The target was the STAS/SEC14 domain-containing protein from Malikia.

Target sequence: MPCEIIWEHKGVLKRLSGHVSADEFVRSVEAIQADPRFDDIRYVINDFSHVSSHELDADLLQELAAIQYGAQASNPQVRAVYAGLKNDPELAQLLQSILIGSKRSVYRVALFDTLPQARDWLQGEMRSAWRSGLGTRASTG

Starting minibinder: MEEKFEKFMEELEKAIKELKKEGKEYEKEFNSPYRNRRFKRAFKKLLRLYGKRAFKKFKKEVEEEEK

Folding the sequences together gives this model.
Amino acid sequence: MPCEIIWEHKGVLKRLSGHVSADEFVRSVEAIQADPRFDDIRYVINDFSHVSSHELDADLLQELAAIQYGAQASNPQVRAVYAGLKNDPELAQLLQSILIGSKRSVYRVALFDTLPQARDWLQGEMRSAWRSGLGTRASTG
Amino acid sequence: MEEKFEKFMEELEKAIKELKKEGKEYEKEFNSPYRNRRFKRAFKKLLRLYGKRAFKKFKKEVEEEEK
Repeated sequence: MPCEIIWEHKGVLKRLSGHVSADEFVRSVEAIQADPRFDDIRYVINDFSHVSSHELDADLLQELAAIQYGAQASNPQVRAVYAGLKNDPELAQLLQSILIGSKRSVYRVALFDTLPQARDWLQGEMRSAWRSGLGTRASTG
Repeated sequence: MEEKFEKFMEELEKAIKELKKEGKEYEKEFNSPYRNRRFKRAFKKLLRLYGKRAFKKFKKEVEEEEK
């Protein structure tokens, strides 16, 4: 299936592959958020490393921005991560402009060329949060 | 359209902030740990659904204005 959901100890790895339709992507987001485990996770990784094509356009990403804001309001510690964007700079630009935007400081969205880079960043974020004894800081990235 | 989307997101942020305040105040009326925990779970699900429902309404309103 193009959207495989893998639950990990503190988060979700969503392995995407082949052709990723808009409907399948939104359903995967909804399935994760409907699961009781969502209350306690710290990240959702969207790994695009094996995606051949996709239907993530501006309209879909605007819907995702609204969905994601509600999700992060319910779990302020969760980070949305988009990885494997090395070969899709247009998707990376759309994600940057629509999901990250300067006025939406409450979003915790990060973009990476590769999954290992995303993993390294997440480990640093988890370590920083523990050392401060408080929630994540917007400027700690 | 981008200007309308940014305004929508600002209104959504305000609405969600107000919902969180109301939920937190309502939560104080429960003196039972079990009822409080059940309310918190239901409220978190409400917050997660609110964004999509609000966006669908926004999209319908934009389409009606463009007719």

Every structure and effect on binding described here is a computed prediction, and none was measured.

In the K20E+K52I variant, the binder's predicted hold on the target was essentially unchanged. On binder helix 1, E20 gave up the lysine's hydrogen bond to the backbone of target A73. On helix 2, I52 still lay against target E30 and I67 but could not form a salt bridge. Binder K56 took over the pairing with E30, and binder K44 reached target D39, which may have offset the losses. The starting design remained the current lead.

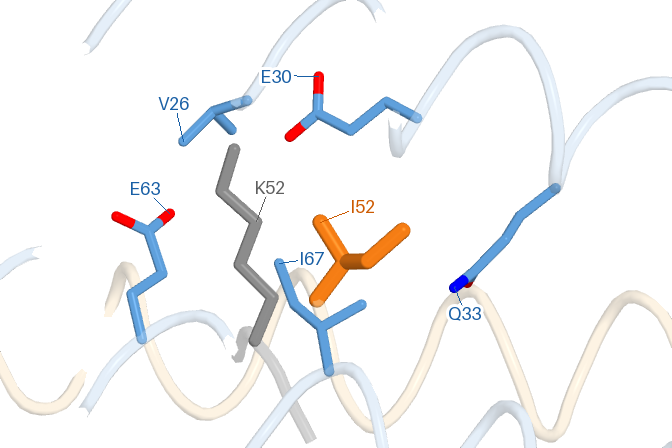
K52I is shown with the old side chain in gray, the new one in orange and target residues, including E30 and I67, in blue. The close-ups each come from a single predicted structure, whose polar contacts are dashed; some don't hold up in repeat predictions, and the text doesn't count them.

Set against E10K+I16H, the current lead was predicted to be the better binder. Binder position 10 had no lasting contact with either residue. On helix 1, I16 had rested against target Y69, and histidine reached G70 and A73 as well. A polar ring may suit this largely nonpolar patch less well than isoleucine, although the charge reversal at position 10 could also have contributed.

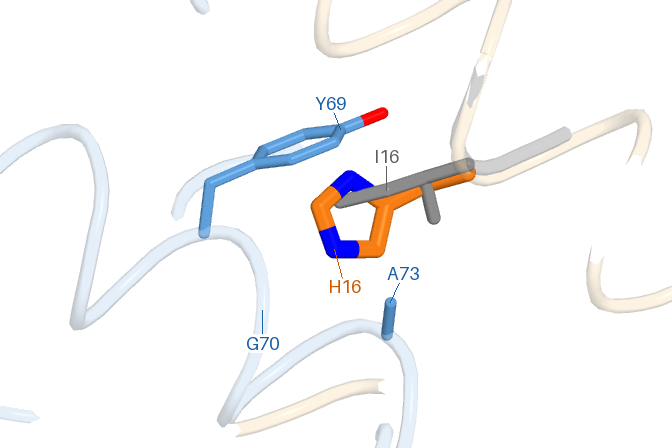
I16H is shown with target Y69, G70 and A73.

With N36L+L47I, predicted binding came out stronger than for the current lead. Both positions lie on binder helix 2, and position 36 made no consistent contact before or after. I47 kept the leucine's contacts with target A73 and S74 and added G70. Isoleucine branches close to the backbone and may fit the flat surface left by a glycine, but L36 could equally have helped through the binder's own fold. This design became the current lead.

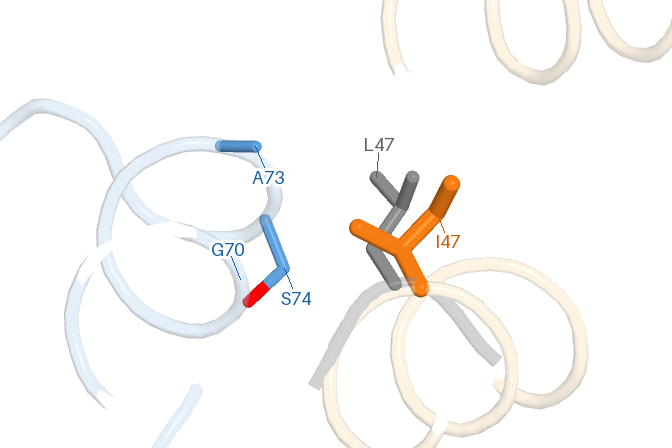
L47I is shown with target G70, A73 and S74.

The binder bearing E6H+R48Y+K52R was predicted to stick to the target far worse than the current lead. The model could not place it reliably, so only the old contacts offered clues. Binder E6 had formed a salt bridge with target R104, and binder K52 another with E30. On helix 2, binder R48 had paired with target D39, hydrogen-bonded to S74 and the Q33 backbone, and lain against F38 and A71. Tyrosine lacks the charge to reproduce that network, making it a plausible cause.

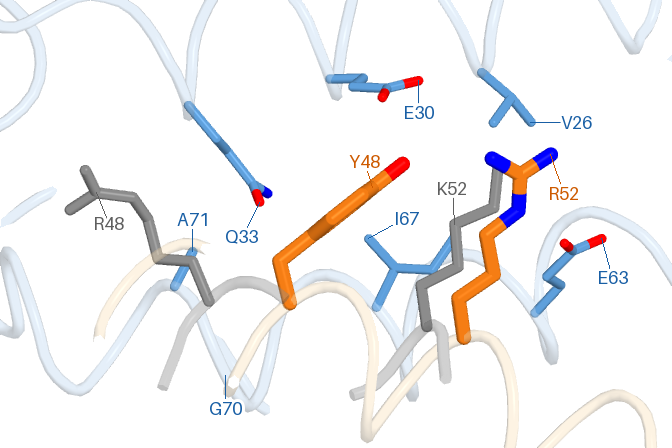
R48Y and K52R are shown with target residues including E30, Q33, I67 and A71.

In the F8E+K44P+F55Y variant, the modelled hold on the target was far weaker. Binder F8, on helix 1, had touched target A66, whereas glutamate made no lasting contact. On helix 2, P44 only grazed target D39 and S74, and Y55 kept E63 and A66 but lost Q62. A charge in place of a hydrophobic ring and a proline within a helix could each have disturbed the fold.

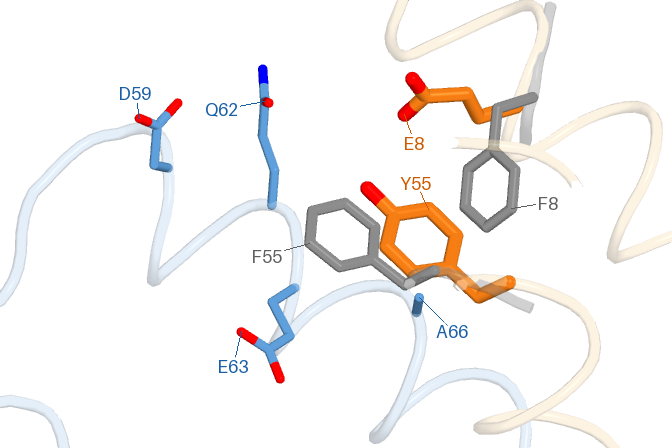
F55Y and F8E are shown with target D59, Q62, E63 and A66.

Against R41K+K44H+R48N, the current lead was expected to be much the better binder. No dependable arrangement of the complex emerged. Along binder helix 2, R41 had only brushed target D39 and K44 had leaned on target S74. Asparagine at position 48 is neutral and probably too short to span target Q33, D39 and S74 as arginine had, though its effect was not isolated.

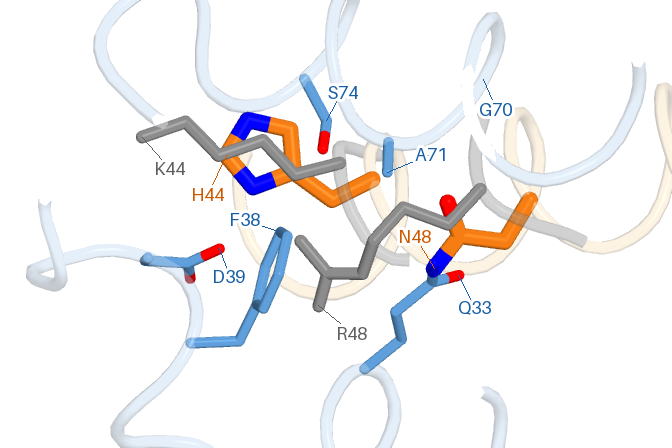
R48N and K44H are shown with target Q33, F38, D39 and S74, with the variant laid onto the earlier design's pose.

With I16F+G51N, computed binding came out far weaker than for the current lead, and the binder's position was uncertain. Binder I16 had sat against target Y69, while G51 on helix 2 had just grazed target A66. Both substitutions added bulk facing the same target helix, so crowding was a possible explanation. Asparagine also brought a polar group toward a nonpolar spot.

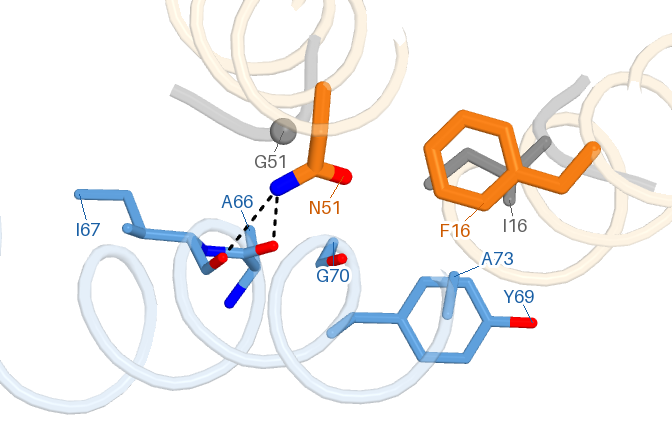
I16F and G51N are shown with target A66, I67, Y69, G70 and A73.

The binder bearing L12I+R48Q was predicted to adhere much less well than the current lead, with no trustworthy binding position. On binder helix 1, L12 had covered target A66 and Y69, a fit that isoleucine's different branching might have upset. Glutamine at binder position 48 can donate hydrogen bonds but cannot form a salt bridge with target D39. A third unfavorable design lacking R48 strengthened the case for arginine.

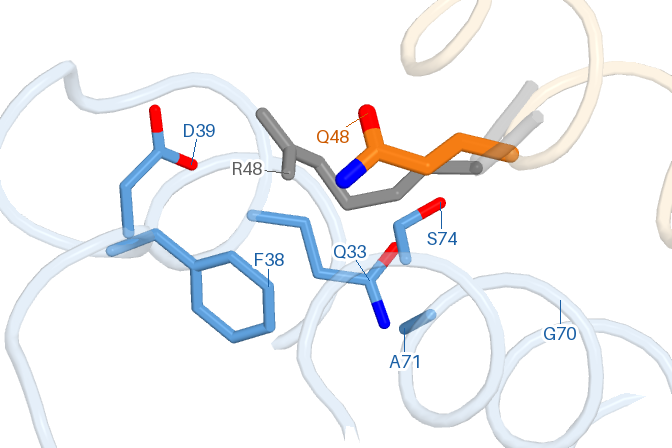
R48Q is shown with target Q33, F38, D39 and S74.

In the E6P+R48K+F55V variant, the predicted grip on the target was much weaker, and the model settled on no reliable complex. Proline removed the acid that had paired with target R104 and may have distorted binder helix 1. Valine replaced the ring that had covered target Q62, E63 and A66. Lysine kept the charge at binder position 48 but lacks arginine's broad hydrogen-bonding head. Any of these could have been responsible.

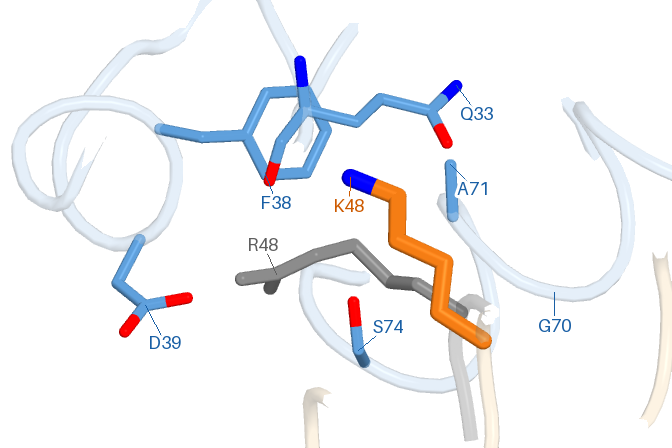
R48K is shown with target Q33, F38, D39 and S74, with the variant laid onto the earlier design's pose.

Beside E13R+K20Y+R41Q, the current lead was computed to be the better binder. In that lead, E13 on helix 1 lay against target Y69 and formed a salt bridge with target R104. R13 kept the Y69 contact but put a positive charge near R104, probably turning attraction into repulsion. Binder Y20 touched target A73 without the backbone hydrogen bond, and Q41 lost the faint contact with target D39. Binder M9 also lost touch with R104.

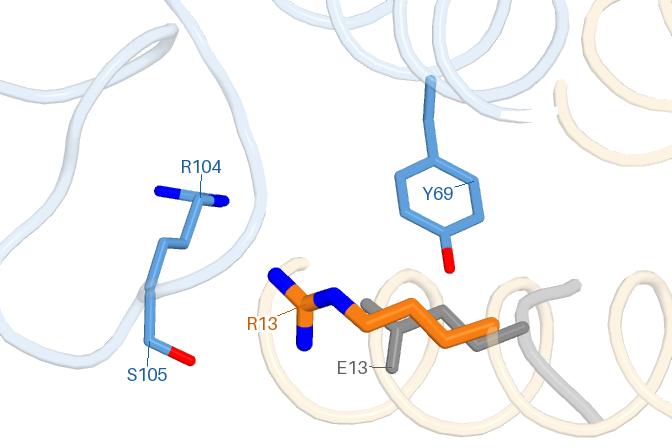
E13R is shown with target Y69, R104 and S105.

With R41K+G51A+K52I, predicted binding came out stronger than for the current lead. Binder K41 brushed target D39 much as arginine had. A51 lightly touched target G70 as well as A66, and its methyl group may have filled a small gap while steadying helix 2, since alanine favors helices more than glycine does. I52 offered a hydrophobic partner to target I67, and binder K56 again took over the salt bridge with target E30.

Some contacts were lost, including binder L12 with target Y69 and binder I47 with target A73. K52I had brought no gain alongside K20E, so the credit could not be assigned to one substitution. All three were carried forward in what became the current lead.

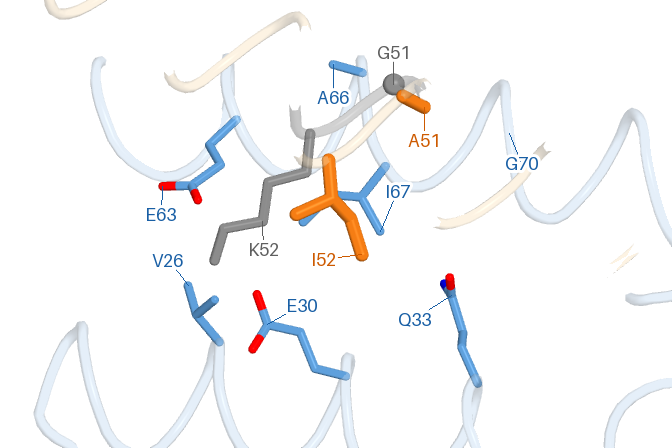
K52I and G51A are shown with target residues including E30, A66, I67 and G70.

The binder bearing K41R+I47L+K57E was predicted to stick about as well as the current lead, which was retained. Binder R41 formed salt bridges with target D39 and D40, while L47 exchanged target G70 for A73 and S74. Position 57 on helix 2 stayed clear of the target. Either the new charge pairs added little, or they were offset by the other substitutions.

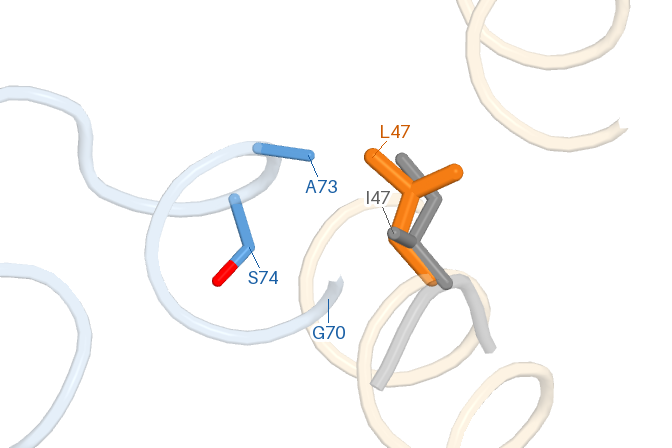
I47L is shown with target G70, A73 and S74.

In the K20R+K44E+K45E variant, the computed hold on the target was far weaker, and the binder could not be placed with any certainty. Binder K20 had hydrogen-bonded to target A73, K44 had rested on target S74, and K45 had skimmed target A34. The two glutamates made this part of helix 2 much more negative near target D39, so repulsion was a reasonable suspect. The effect of R20 could not be separated.

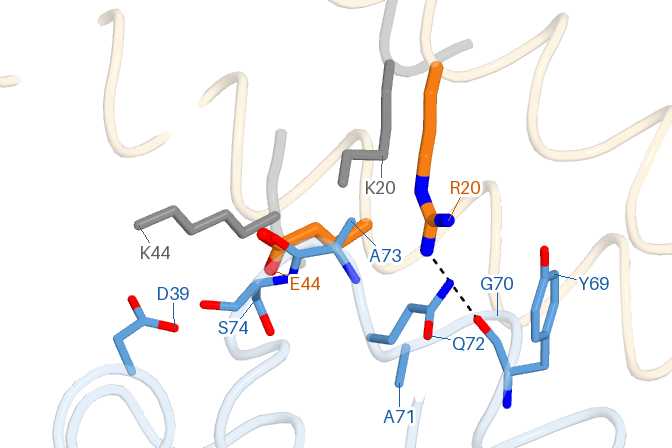
K20R and K44E are shown with target residues including D39, A73 and S74.

Compared with E11K+I16F+K41R, the current lead was predicted to bind far better. Binder position 11 stayed off the interface, and R41 again paired with target D39 and D40. F16 spread over target Y69, G70 and A73. Meanwhile, binder M9 and L12 gained contact with Y69 but lost target A65 and A66, respectively. The larger ring may have shifted helix 1 out of its preferred position.

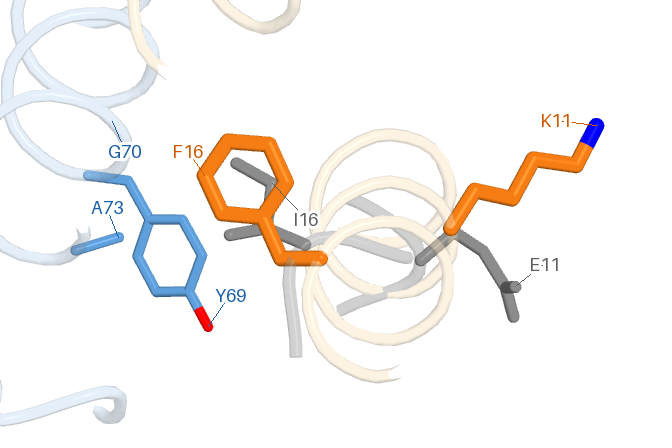
I16F and E11K are shown with target Y69, G70 and A73.

With F8I+K20M+K45L, modelled binding came out weaker than for the current lead. Binder I8 lost the slight contact with target A66, and M20 touched target A73 without hydrogen-bonding to it. The salt bridge between binder K56 and target E30 also disappeared. These losses apparently outweighed the gains, which included binder L45 against target A34 and a hydrogen bond from binder E13 to target Y107.

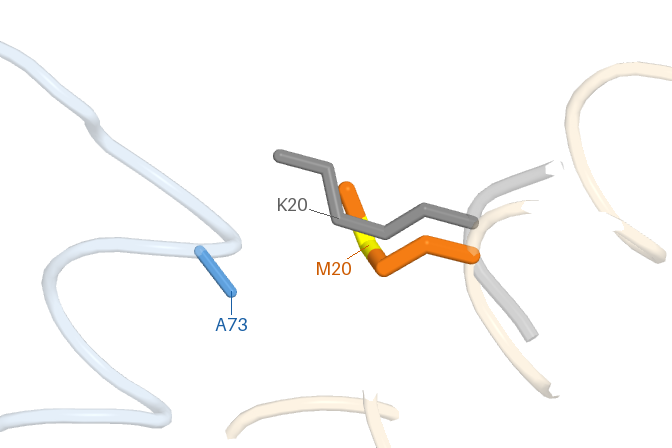
K20M is shown with target A73.

The binder bearing E2D+I16F was expected to stick far worse than the current lead. D2, at the start of binder helix 1, gained a hydrogen bond to target Q62, and F16 again covered target Y69, G70 and A73. Binder M9 and L12 once more left target A65 and A66 for Y69, and binder K20 lost its hydrogen bond to A73. The same shift with different accompanying substitutions pointed to phenylalanine as the likely cause.

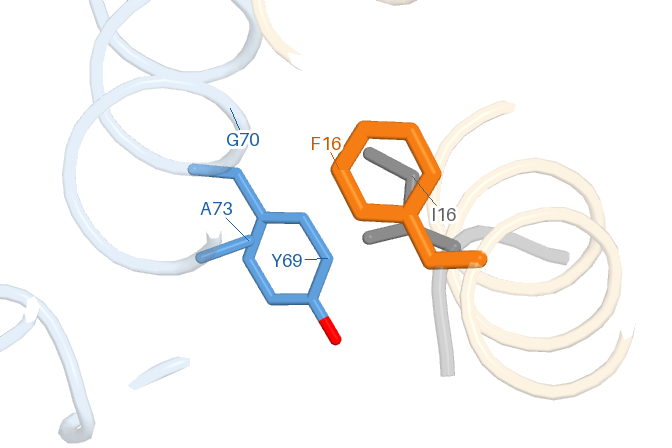
I16F is shown with target Y69, G70 and A73.

In the E6N+E13D+K44V variant, the predicted hold on the target was far weaker, with no dependable binding position. Binder E6 had touched target K103 and paired with R104, a salt bridge that neutral asparagine cannot make. Aspartate shortened the binder side chain lying against target Y69, and valine replaced the lysine beside target S74. All three new residues also favor helices less, so the loss may have involved both contacts and fold.

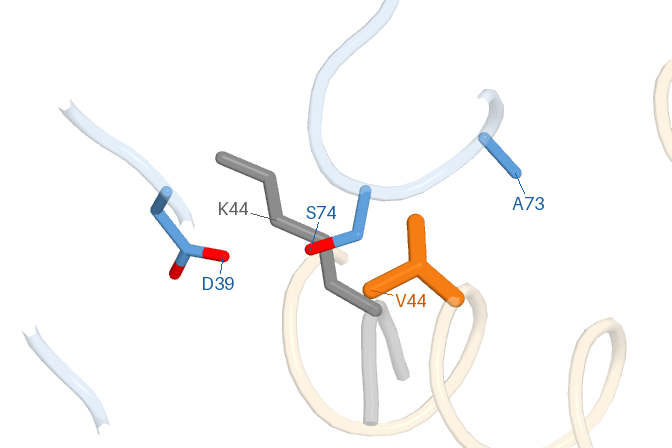
K44V is shown with target D39, A73 and S74.

The best design overall carried N36L+R41K+L47I+G51A+K52I. It was predicted to bind far better than the starting design, and its interface was modelled with confidence.

Final sequence: MEEKFEKFMEELEKAIKELKKEGKEYEKEFNSPYRLRRFKKAFKKLIRLYAIRAFKKFKKEVEEEEK

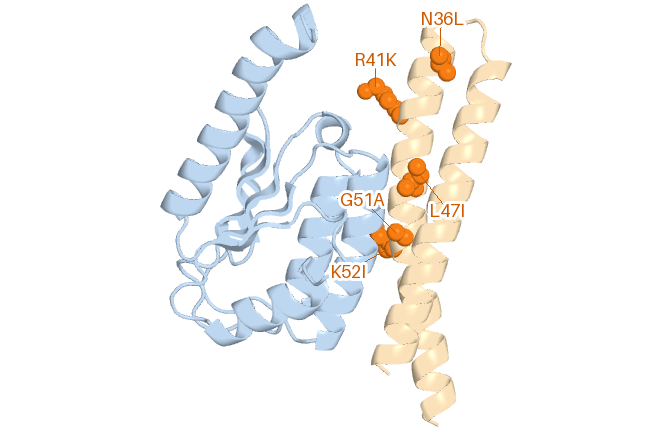
The whole final complex is shown with the target in pale blue, the binder in pale orange and side chains that differ from the start as orange spheres.

The predictions favored a close hydrophobic fit along the target helix running from Q62 to S74. Binder F5 and F55 met target Q62, while M9, L12 and F55 gathered around target A66. Binder position 16 suited isoleucine against target Y69 better than either ring tried. On helix 2, the favored combination placed a small alanine at 51 and isoleucine at 52 beside target I67, with isoleucine or leucine at 47.

Around that surface, the predictions favored binder R48 reaching target Q33, D39 and S74, with K44 beside S74 and K56 pairing with target E30. On helix 1, they favored glutamates at 6 and 13, near target R104 and Y69. Binder K20 supplied a hydrogen bond to target A73, although one design lost it without a net cost.

Every design that replaced binder E6, F8, E13, I16, K44, R48 or F55 was predicted to bind worse, but always alongside other substitutions, so the evidence against any one change remained indirect. The predictions argued for avoiding rings at binder position 16, prolines in the helices, positive charge near target R104 and negative charge near target D39. They also showed that added contacts could accompany weaker computed binding when the existing fit was disturbed.